User: I'm studying a two-helix minibinder of 89 residues made against deoxyhypusine hydroxylase from Planktothrix agardhii. The target chain is: MIQQISAIGSSGNFGSTNILTGYLQHSNPQVRYAVASTLGKLTASGRLSREVQQSIPLLTRLSQDIDPSVRQEAIIALGKIPSHQVIPILQKALRDPQISVAQSASIALNKFKVYRVQPKSQPKSLMLRKPNISSNPK
The starting binder is: MSELEELIKIFKEHLKEVEENLKEMLENLAEILKRMIEADDDDDEEAEEVIEELKEFLFNASIYLESAASFSFFLLERILKEKKKEEKK

Structure prediction before any mutation:
Amino acid sequence: MIQQISAIGSSGNFGSTNILTGYLQHSNPQVRYAVASTLGKLTASGRLSREVQQSIPLLTRLSQDIDPSVRQEAIIALGKIPSHQVIPILQKALRDPQISVAQSASIALNKFKVYRVQPKSQPKSLMLRKPNISSNPK
Amino acid sequence: MSELEELIKIFKEHLKEVEENLKEMLENLAEILKRMIEADDDDDEEAEEVIEELKEFLFNASIYLESAASFSFFLLERILKEKKKEEKK
């Protein structure tokens, strides 16, 4: 089961989030942790794809899990998503009773201090990323 | 090892990160301002692009500053609470 969940993350396919939804309430916290970790692999590109955007509701639920390890892994995954939509979720986690979760939220929020939107024609719902670090315009 | 020592370590790491992030924010602001000075005053499209970049920077900076302050207060409250527990021993 955990190996199959991990393999879903490697595929990167749109249907991956639908399959993972079925495991959000699994009784074993290691399975729920594996879902959060797998969703983190889907978000690692740093781009706001349709698949990454669909991961937000799943990760939000996992960020409220009773198990602090599951919450922490979900917060780390949320921190990889370049969307202002995750900011309130991360800000709430700053007050998590488990200090490792709160620290992970702080680290994730550090990444938003330097995000830049593409200067032209990008729909505001797509993603935030640095368009160019150098001063050389295109 | 102790809960108090761990909290103090996390607080020190947080403050060091705040210092580094403020330095980076000032460097980014300086770069945007340099582009404003270099922009053609007669090119409305170029000026508008730099203004939008400044707005995005200020929005992200404000989110970071608010979050950093909130976490600072949370850590301090936890440290003070844990210190009182140890004094009762």
How does it sit on the target?

Advisor: Both of the binder's helices lie against the target. In helix 1, Leu7 and Ile10 rest on the target's Ile99, Glu17 and Asn21 hydrogen-bond to its Asn110, and Glu24 forms a salt bridge with its Lys113. In helix 2, Phe71 sits among the target's Leu94, Ala102, Gln103 and Ser106, Ile63 meets Ile87, and Asn60 hydrogen-bonds to the backbone of Tyr115. Near the end of that helix, Arg78 hydrogen-bonds to the backbone of Pro97. The structures and the effects on binding alike come from a prediction model that scores interfaces; none of it was measured.

User: Start with Phe71 in helix 2. Does F71Q bring about stronger predicted binding than the template's?

Advisor: No, binding is predicted to weaken by a large margin, so the template stays as it is. Phe71 of the binder touches the target's Leu94, Ala102, Gln103 and Ser106, while Gln71 can't be placed with confidence. A likely reason is that a polar amide replaces a large aromatic ring in a partly greasy spot.

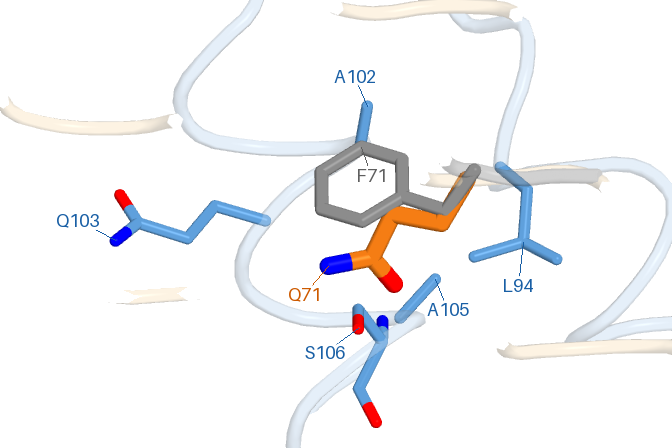
F71Q, with the old side chain in gray, the new one in orange and the target's Leu94, Ala102, Gln103, Ala105 and Ser106 in blue. Dashes in these pictures mark polar contacts in a single prediction; some don't hold up in repeat predictions, and the text doesn't count them.

User: Tell me whether N60K, also in helix 2, is predicted to leave the binder holding the target better or worse than the template does.

Advisor: Worse, according to the prediction, and the change is dropped. Asn60 hydrogen-bonds to the backbone of the target's Tyr115 and rests against that residue. Lys60 loses the hydrogen bond but touches more of the target: Phe112, Lys113, Val114 and Tyr115. The binder also shifts. Bringing a positive charge up to the target's Lys113 may be part of the cost.

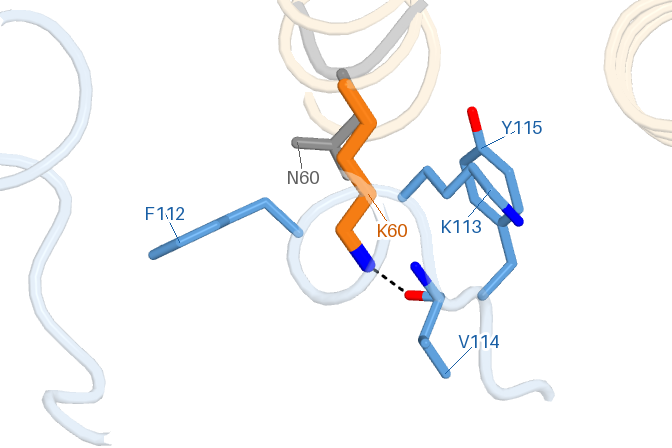
N60K beside the target's Phe112, Lys113, Val114 and Tyr115.

User: Leu75 sits further along helix 2, close to the target's Ile99. Is L75Y harmful or helpful?

Advisor: Harmful, apparently, and the predicted loss is large, so Leu75 stays. Leu75 makes only slight contact with Ile99 of the target, and Tyr75 has no reliable modelled position. Tyrosine is bulkier than leucine and carries a polar hydroxyl, which may suit this spot poorly.

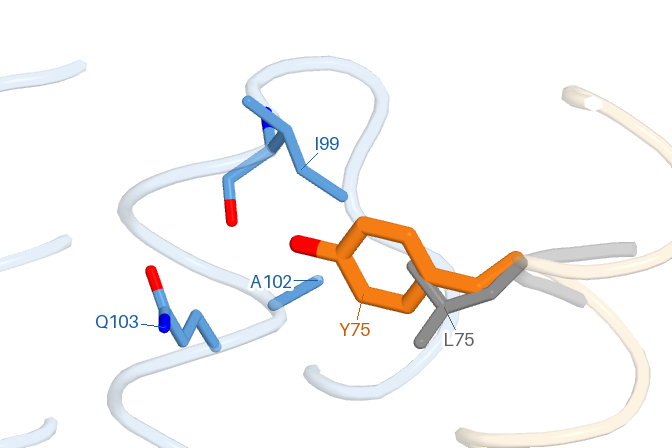
L75Y near the target's Ile99, Ala102 and Gln103.

User: Would E31D, in helix 1, strengthen the binder's predicted grip on the target?

Advisor: No, predicted binding stays roughly where it was, and the template is kept. Neither Glu31 nor Asp31 holds a steady contact with the target, although the modelled pose shifts. Both side chains are negatively charged and differ only in length, so a small effect is unsurprising.

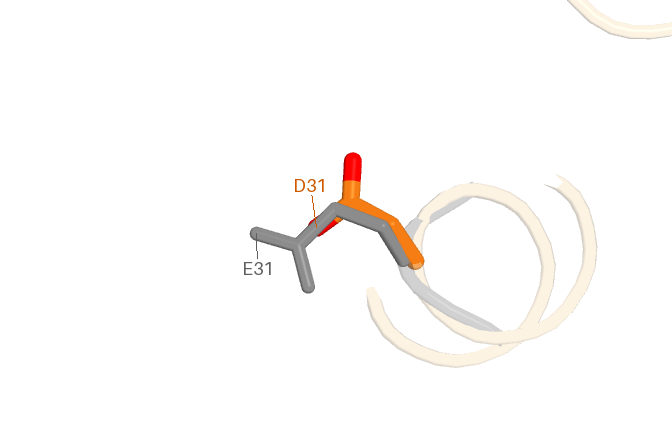
E31D in helix 1 of the binder, with no target residue close enough to be drawn.

User: His14 is in helix 1 too, facing the target's Ser106. Is the H14L variant predicted to bind the target more weakly than the template, or more strongly?

Advisor: Probably neither; the two are predicted to be roughly equal, and His14 is retained. Histidine and leucine alike only graze Ser106 of the target. The pose moves a little, and the binder's Asp40, in the loop between the helices, gains a salt bridge with the target's Arg129, without any clear overall benefit.

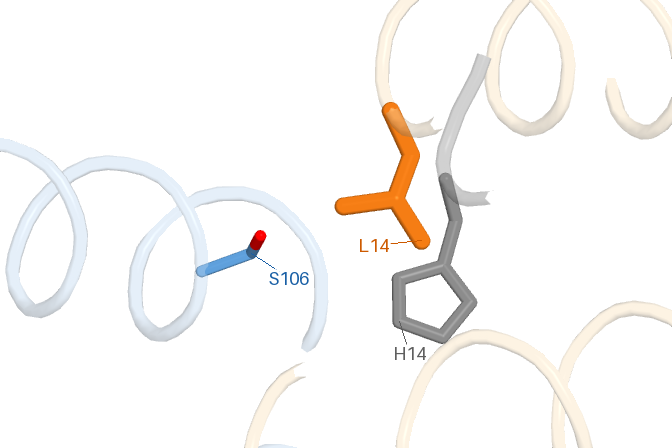
H14L next to the target's Ser106.

User: Next, three changes at once: E6R and E24K in helix 1, with E49M in helix 2. Does the trio bring about stronger predicted binding?

Advisor: No, the prediction is weaker binding, and none of the three is kept. In the template, Glu24 forms a salt bridge with the target's Lys113 and rests on Val114, whereas Glu6 and Glu49 have no steady contact. None of the new side chains is placed confidently. E24K would set two positive charges near each other, a plausible problem, but the variant can't show which change matters.

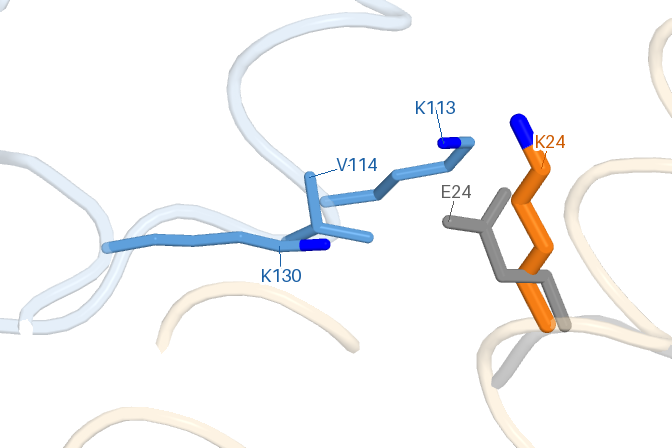
E24K, one of three changes made together, by the target's Lys113, Val114 and Lys130.

User: Asn21 is one turn before Glu24 in helix 1. Tell me whether N21Y is predicted to make the binder better or worse.

Advisor: Worse, by the model's estimate, so Asn21 remains. Asn21 hydrogen-bonds to the target's Asn110 and lies against Lys113. Tyr21 has no dependable pose. The change gives up a small, neutral amide that can hydrogen-bond, and that loss may explain the result.

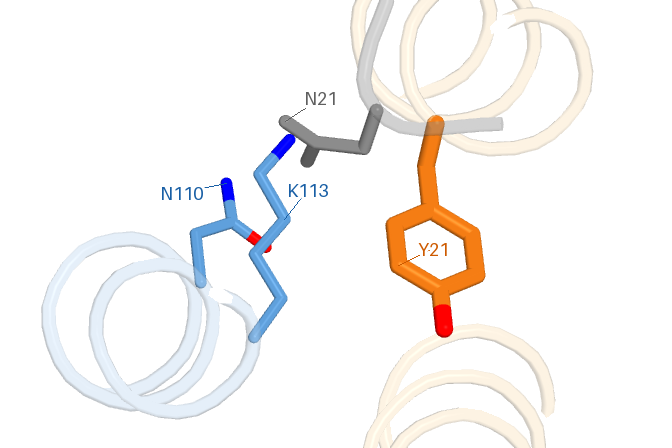
N21Y close to the target's Asn110 and Lys113.

User: Is F74Q, in helix 2, harmful or helpful?

Advisor: Neither, apparently; predicted binding is about the same, and Phe74 is kept. Phe74 and Gln74 both rest on the target's Arg95. The pose shifts, bringing the binder's Phe71 against Ile99 and letting Arg78 hydrogen-bond to the backbone of Asp96. Contact with Arg95 evidently doesn't need an aromatic ring in this model.

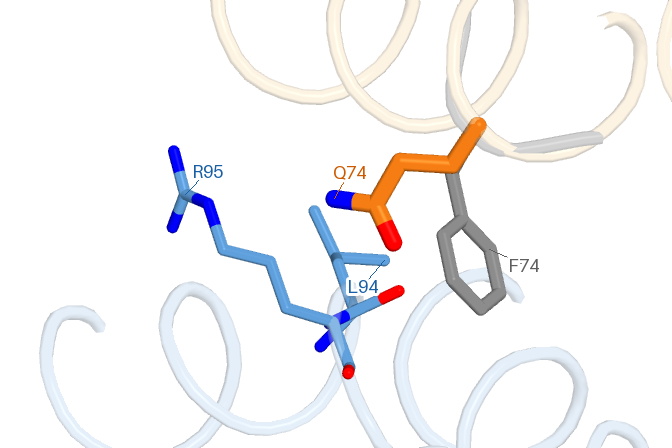
F74Q at the target's Leu94 and Arg95.

User: Would S70T, in the same helix, strengthen the binder's predicted grip on the target?

Advisor: Yes, it is predicted to strengthen binding, and S70T becomes part of the template. Ser70 has no steady contact with the target, while Thr70 rests on Leu94 and Arg95. Threonine keeps serine's hydroxyl and adds a methyl group, which probably supplies the extra contact. The pose shifts as well, and the binder's Glu56 now meets the target's Tyr115.

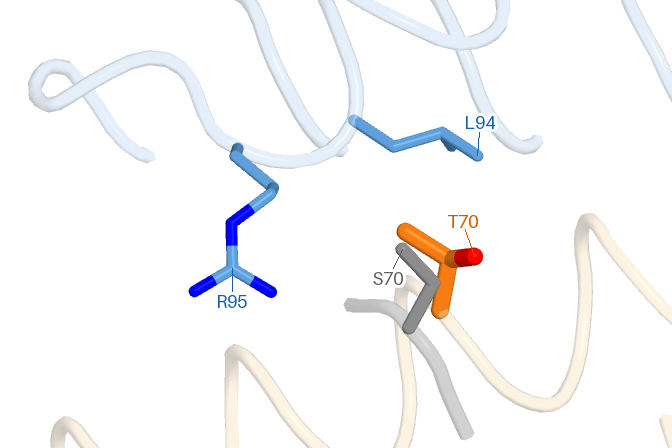
S70T against the target's Leu94 and Arg95.

User: With Thr70 in place, take E49A, F57L and N60S together, all in helix 2. Is this variant predicted to bind more weakly than the new template, or more strongly?

Advisor: More weakly, by the prediction, so all three are set aside. Phe57 touches the target's Tyr115 in the template, and Leu57 has no steady contact. Ser60 lightly brushes Phe112, Lys113, Val114 and Tyr115, where Asn60 now only grazes Phe112. Residue 49 has no steady contact before or after. Losing the aromatic ring at 57 could matter, but the three effects can't be separated.

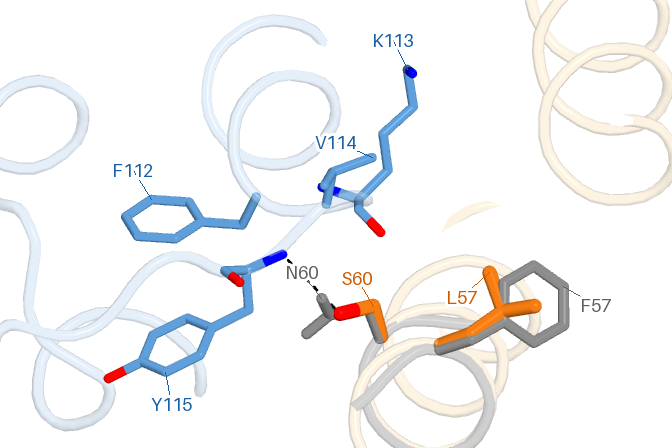
N60S and F57L near the target's Phe112, Lys113, Val114 and Tyr115.

User: Does I63T, in the middle of helix 2, bring about stronger predicted binding than the template's?

Advisor: No, weaker binding is predicted, and Ile63 stays. Both side chains rest on the target's Ile87, so the contact partner is unchanged. Threonine is smaller and more polar than isoleucine, though, and probably makes a poorer greasy contact with Ile87.

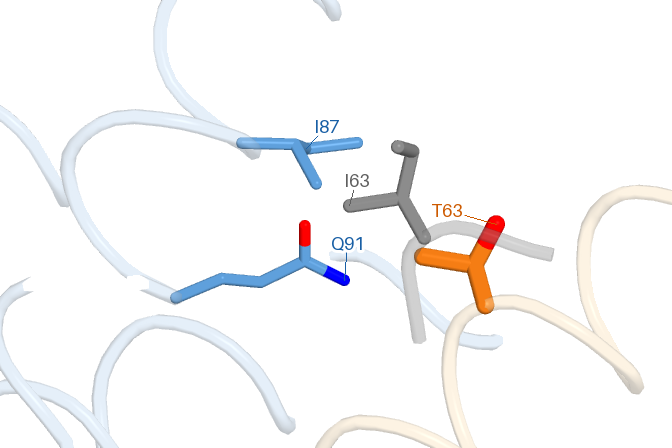
I63T with the target's Ile87 and Gln91.

User: Tell me whether E56M is predicted to leave the binder better or worse off than the template.

Advisor: Worse, on the model's prediction, and Glu56 is kept. Glu56 rests on the target's Tyr115, a contact that Met56 doesn't hold steadily. The change also removes a negative charge close to the target's Arg116, which may count against it, although no salt bridge between the two is seen in the template.

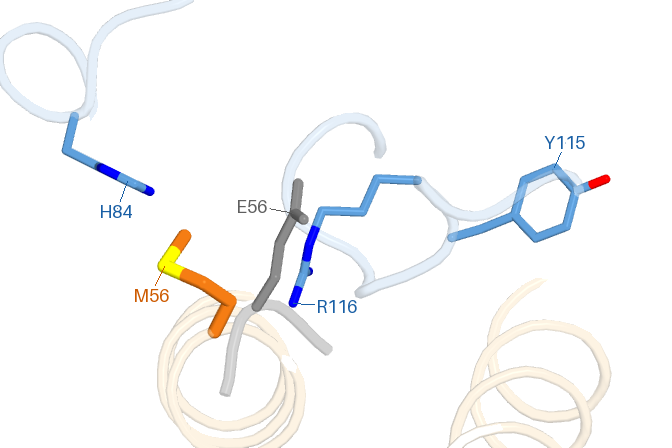
E56M around the target's His84, Tyr115 and Arg116.

User: Back to Leu75, by the target's Ile99. Is L75I harmful or helpful?

Advisor: Neither, apparently; predicted binding is about equal, and the template keeps Leu75. Leu75 only grazes the target's Ile99, and Ile75 has no steady contact. Both are greasy and equal in size, which fits the small effect here and the large predicted loss with the bulkier Tyr75.

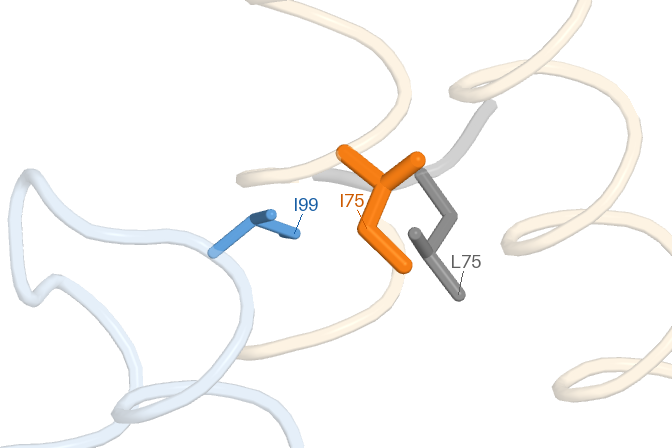
L75I by the target's Ile99.

User: Would N21D strengthen the binder's predicted grip on the target?

Advisor: No, it is predicted to weaken the grip greatly, so Asn21 remains. This one is puzzling: Asn21 rests on the target's Lys113, and Asp21 does the same while adding a salt bridge with it. The contacts don't explain the loss. What N21D shares with N21Y is that the neutral amide is gone, so the site may favor that group.

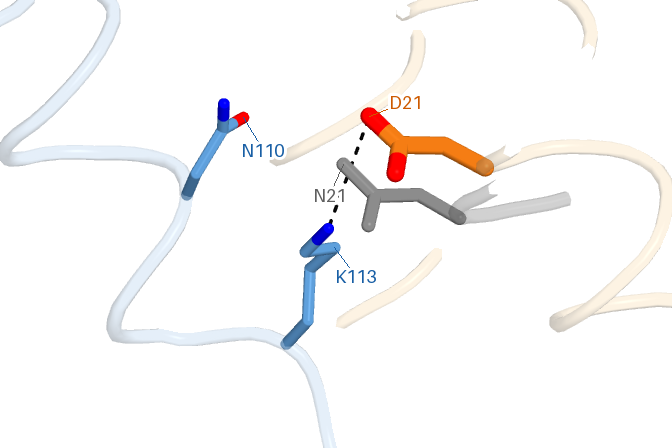
N21D with the target's Asn110 and Lys113.

User: Now three changes in helix 1: E13Q, N28Q and K34E. Is this variant predicted to bind more weakly than the template, or more strongly?

Advisor: More weakly, by the model's estimate, and the trio isn't carried forward. Asn28 hydrogen-bonds to the backbone of the target's Tyr115 and rests on that residue, while Gln28 moves to Arg116. Gln13 just grazes Gln103, and residue 34 has no steady contact either way. Elsewhere, the binder's Glu31 gains a salt bridge with Arg116 and Asn60 a hydrogen bond to His84, but Arg78 loses its bond to the backbone of Pro97. No single change can be blamed.

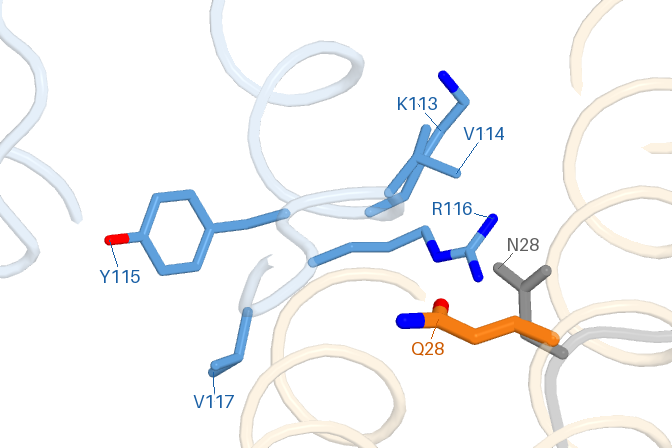
N28Q, one of three changes made together, among the target's Lys113, Val114, Tyr115, Arg116 and Val117.

User: Ala68 lies in helix 2, near Thr70. Does A68Q bring about stronger predicted binding than the template's?

Advisor: Yes, stronger binding is predicted, and A68Q joins S70T in the template. Ala68 has no steady contact with the target. Gln68 hydrogen-bonds to Ser106, to both its side chain and its backbone, and the pose shifts. A polar amide that can reach a polar partner is the likely gain, since alanine's side chain can't hydrogen-bond at all.

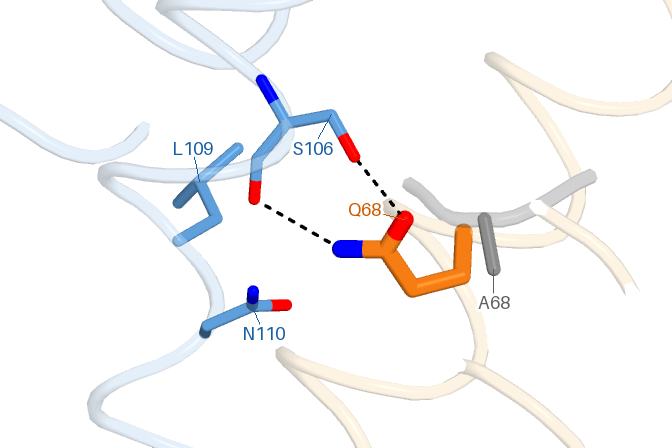
A68Q at the target's Ser106, Leu109 and Asn110.

User: Tell me whether F73E, in helix 2, is predicted to make the binder better or worse than this updated template.

Advisor: Neither; predicted binding looks about equal, and Phe73 stays. Phe73 has no steady contact with the target, and Glu73 just reaches Arg95, a residue of opposite charge. Around it, the binder's Asn60 gains a hydrogen bond to the backbone of Tyr115, while Leu75 loses its contact with Ile99. With so little contact at the start, there is little for the change to disturb.

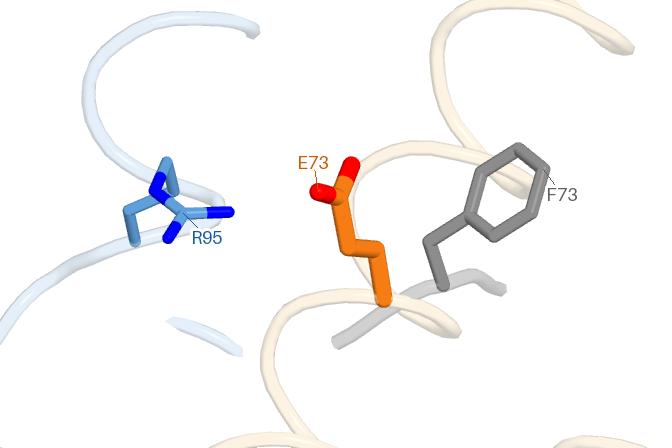
F73E near the target's Arg95.

User: Consider D40E in the loop together with E53R and F71A in helix 2. Is the combination harmful or helpful?

Advisor: Harmful, apparently, with a large predicted loss, so the template is unchanged. Phe71 touches the target's Ala102, Gln103 and Ser106, and Glu53 hydrogen-bonds to Tyr115 and rests on it. Asp40 has no steady contact. None of the replacements has a trustworthy pose. Losing the ring at 71 would fit the result of F71Q, but E53R also reverses a charge, and the variant doesn't divide the blame.

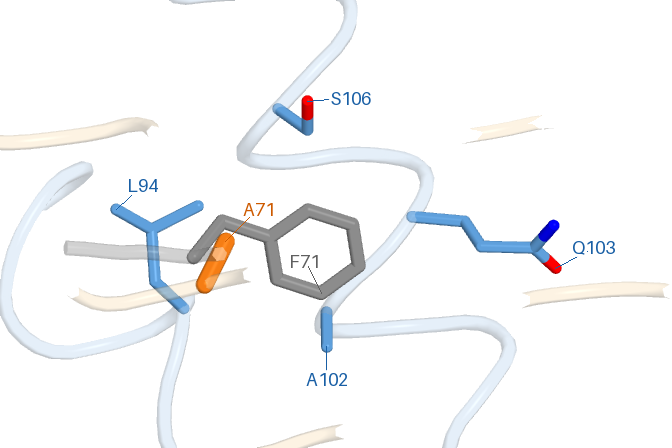
F71A, one of three changes made together, by the target's Leu94, Ala102, Gln103 and Ser106.

User: Take N28Q in helix 1 with F74H and L80I in helix 2. Would the three together strengthen the predicted grip?

Advisor: Yes, they are predicted to strengthen it, and all three enter the template. Asn28 rests on the target's Tyr115, whereas Gln28 rests on Val114 and hydrogen-bonds to its backbone. His74 keeps Phe74's contact with Arg95, gives up the one with Ala102, and hydrogen-bonds to the backbone of Asp96. Residue 80 has no steady contact before or after. Two new polar contacts are a plausible source of the gain, but the changes aren't tested singly.

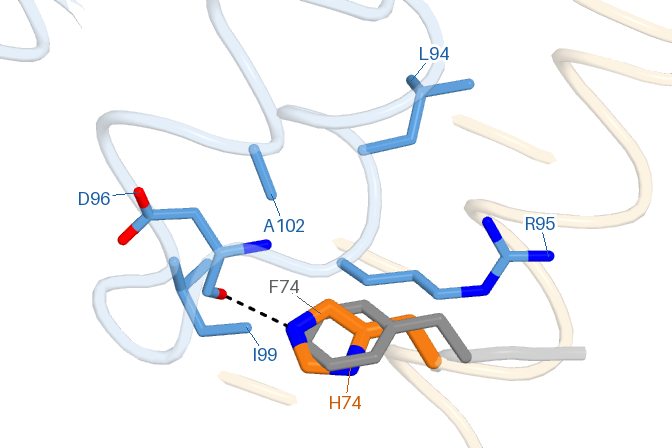
F74H, one of three changes made together, near the target's Leu94, Arg95, Asp96, Ile99 and Ala102.

User: So which design comes out on top, and what does this target want from a binder?

Advisor: The best design is that last template, which carries N28Q, A68Q, S70T, F74H and L80I, and is predicted to bind far better than the start: MSELEELIKIFKEHLKEVEENLKEMLEQLAEILKRMIEADDDDDEEAEEVIEELKEFLFNASIYLESQATFSFHLLERIIKEKKKEEKK

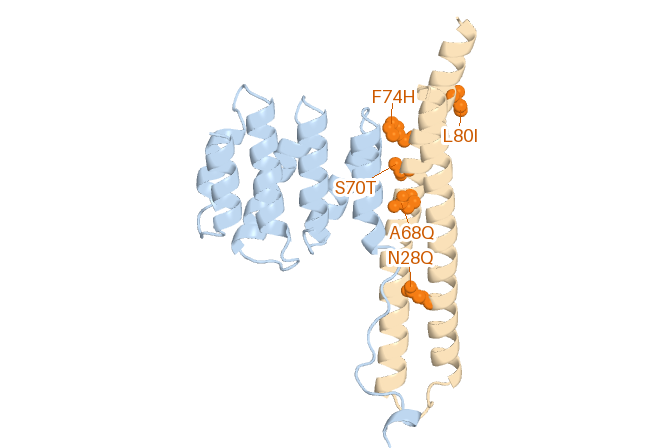
The whole complex, with the target in pale blue, the binder in pale orange, and the side chains at 28, 68, 70, 74 and 80 as orange spheres.

The predictions favor a greasy core on helix 2 with polar contacts around it. Position 71 appears to want a large aromatic: Phe71 meets the target's Ala102, Gln103 and Ser106, and glutamine there carries a large predicted cost. Position 63 prefers isoleucine to the smaller, more polar threonine against Ile87. Position 75 accepts leucine or isoleucine by Ile99, but not tyrosine.

Around that core, Thr70 is favored over serine, probably for its contact with Leu94 and Arg95, and Gln68 over alanine, probably for its hydrogen bonds to Ser106. Asn21 is best left alone, since both tyrosine and aspartate are predicted to do worse, even though aspartate gains a salt bridge. At 60, asparagine is favored over lysine; serine was tried only within a losing group. Glu56 is preferred to methionine. Glu24 pairs with the target's Lys113, so a positive charge there looks unwise, though lysine was tested only alongside other changes.

Some positions are forgiving. Residues 14, 31 and 73 each accept the one swap tried alone, and 74 tolerates glutamine as well as phenylalanine. Histidine at 74 and glutamine at 28 belong to the best design, but their separate worth is unknown, and Gln28 also appears in a weaker-scoring group. The broad advice from these predictions is to keep the greasy contacts filled, place polar groups where they can reach a partner, and not assume that an added salt bridge will help.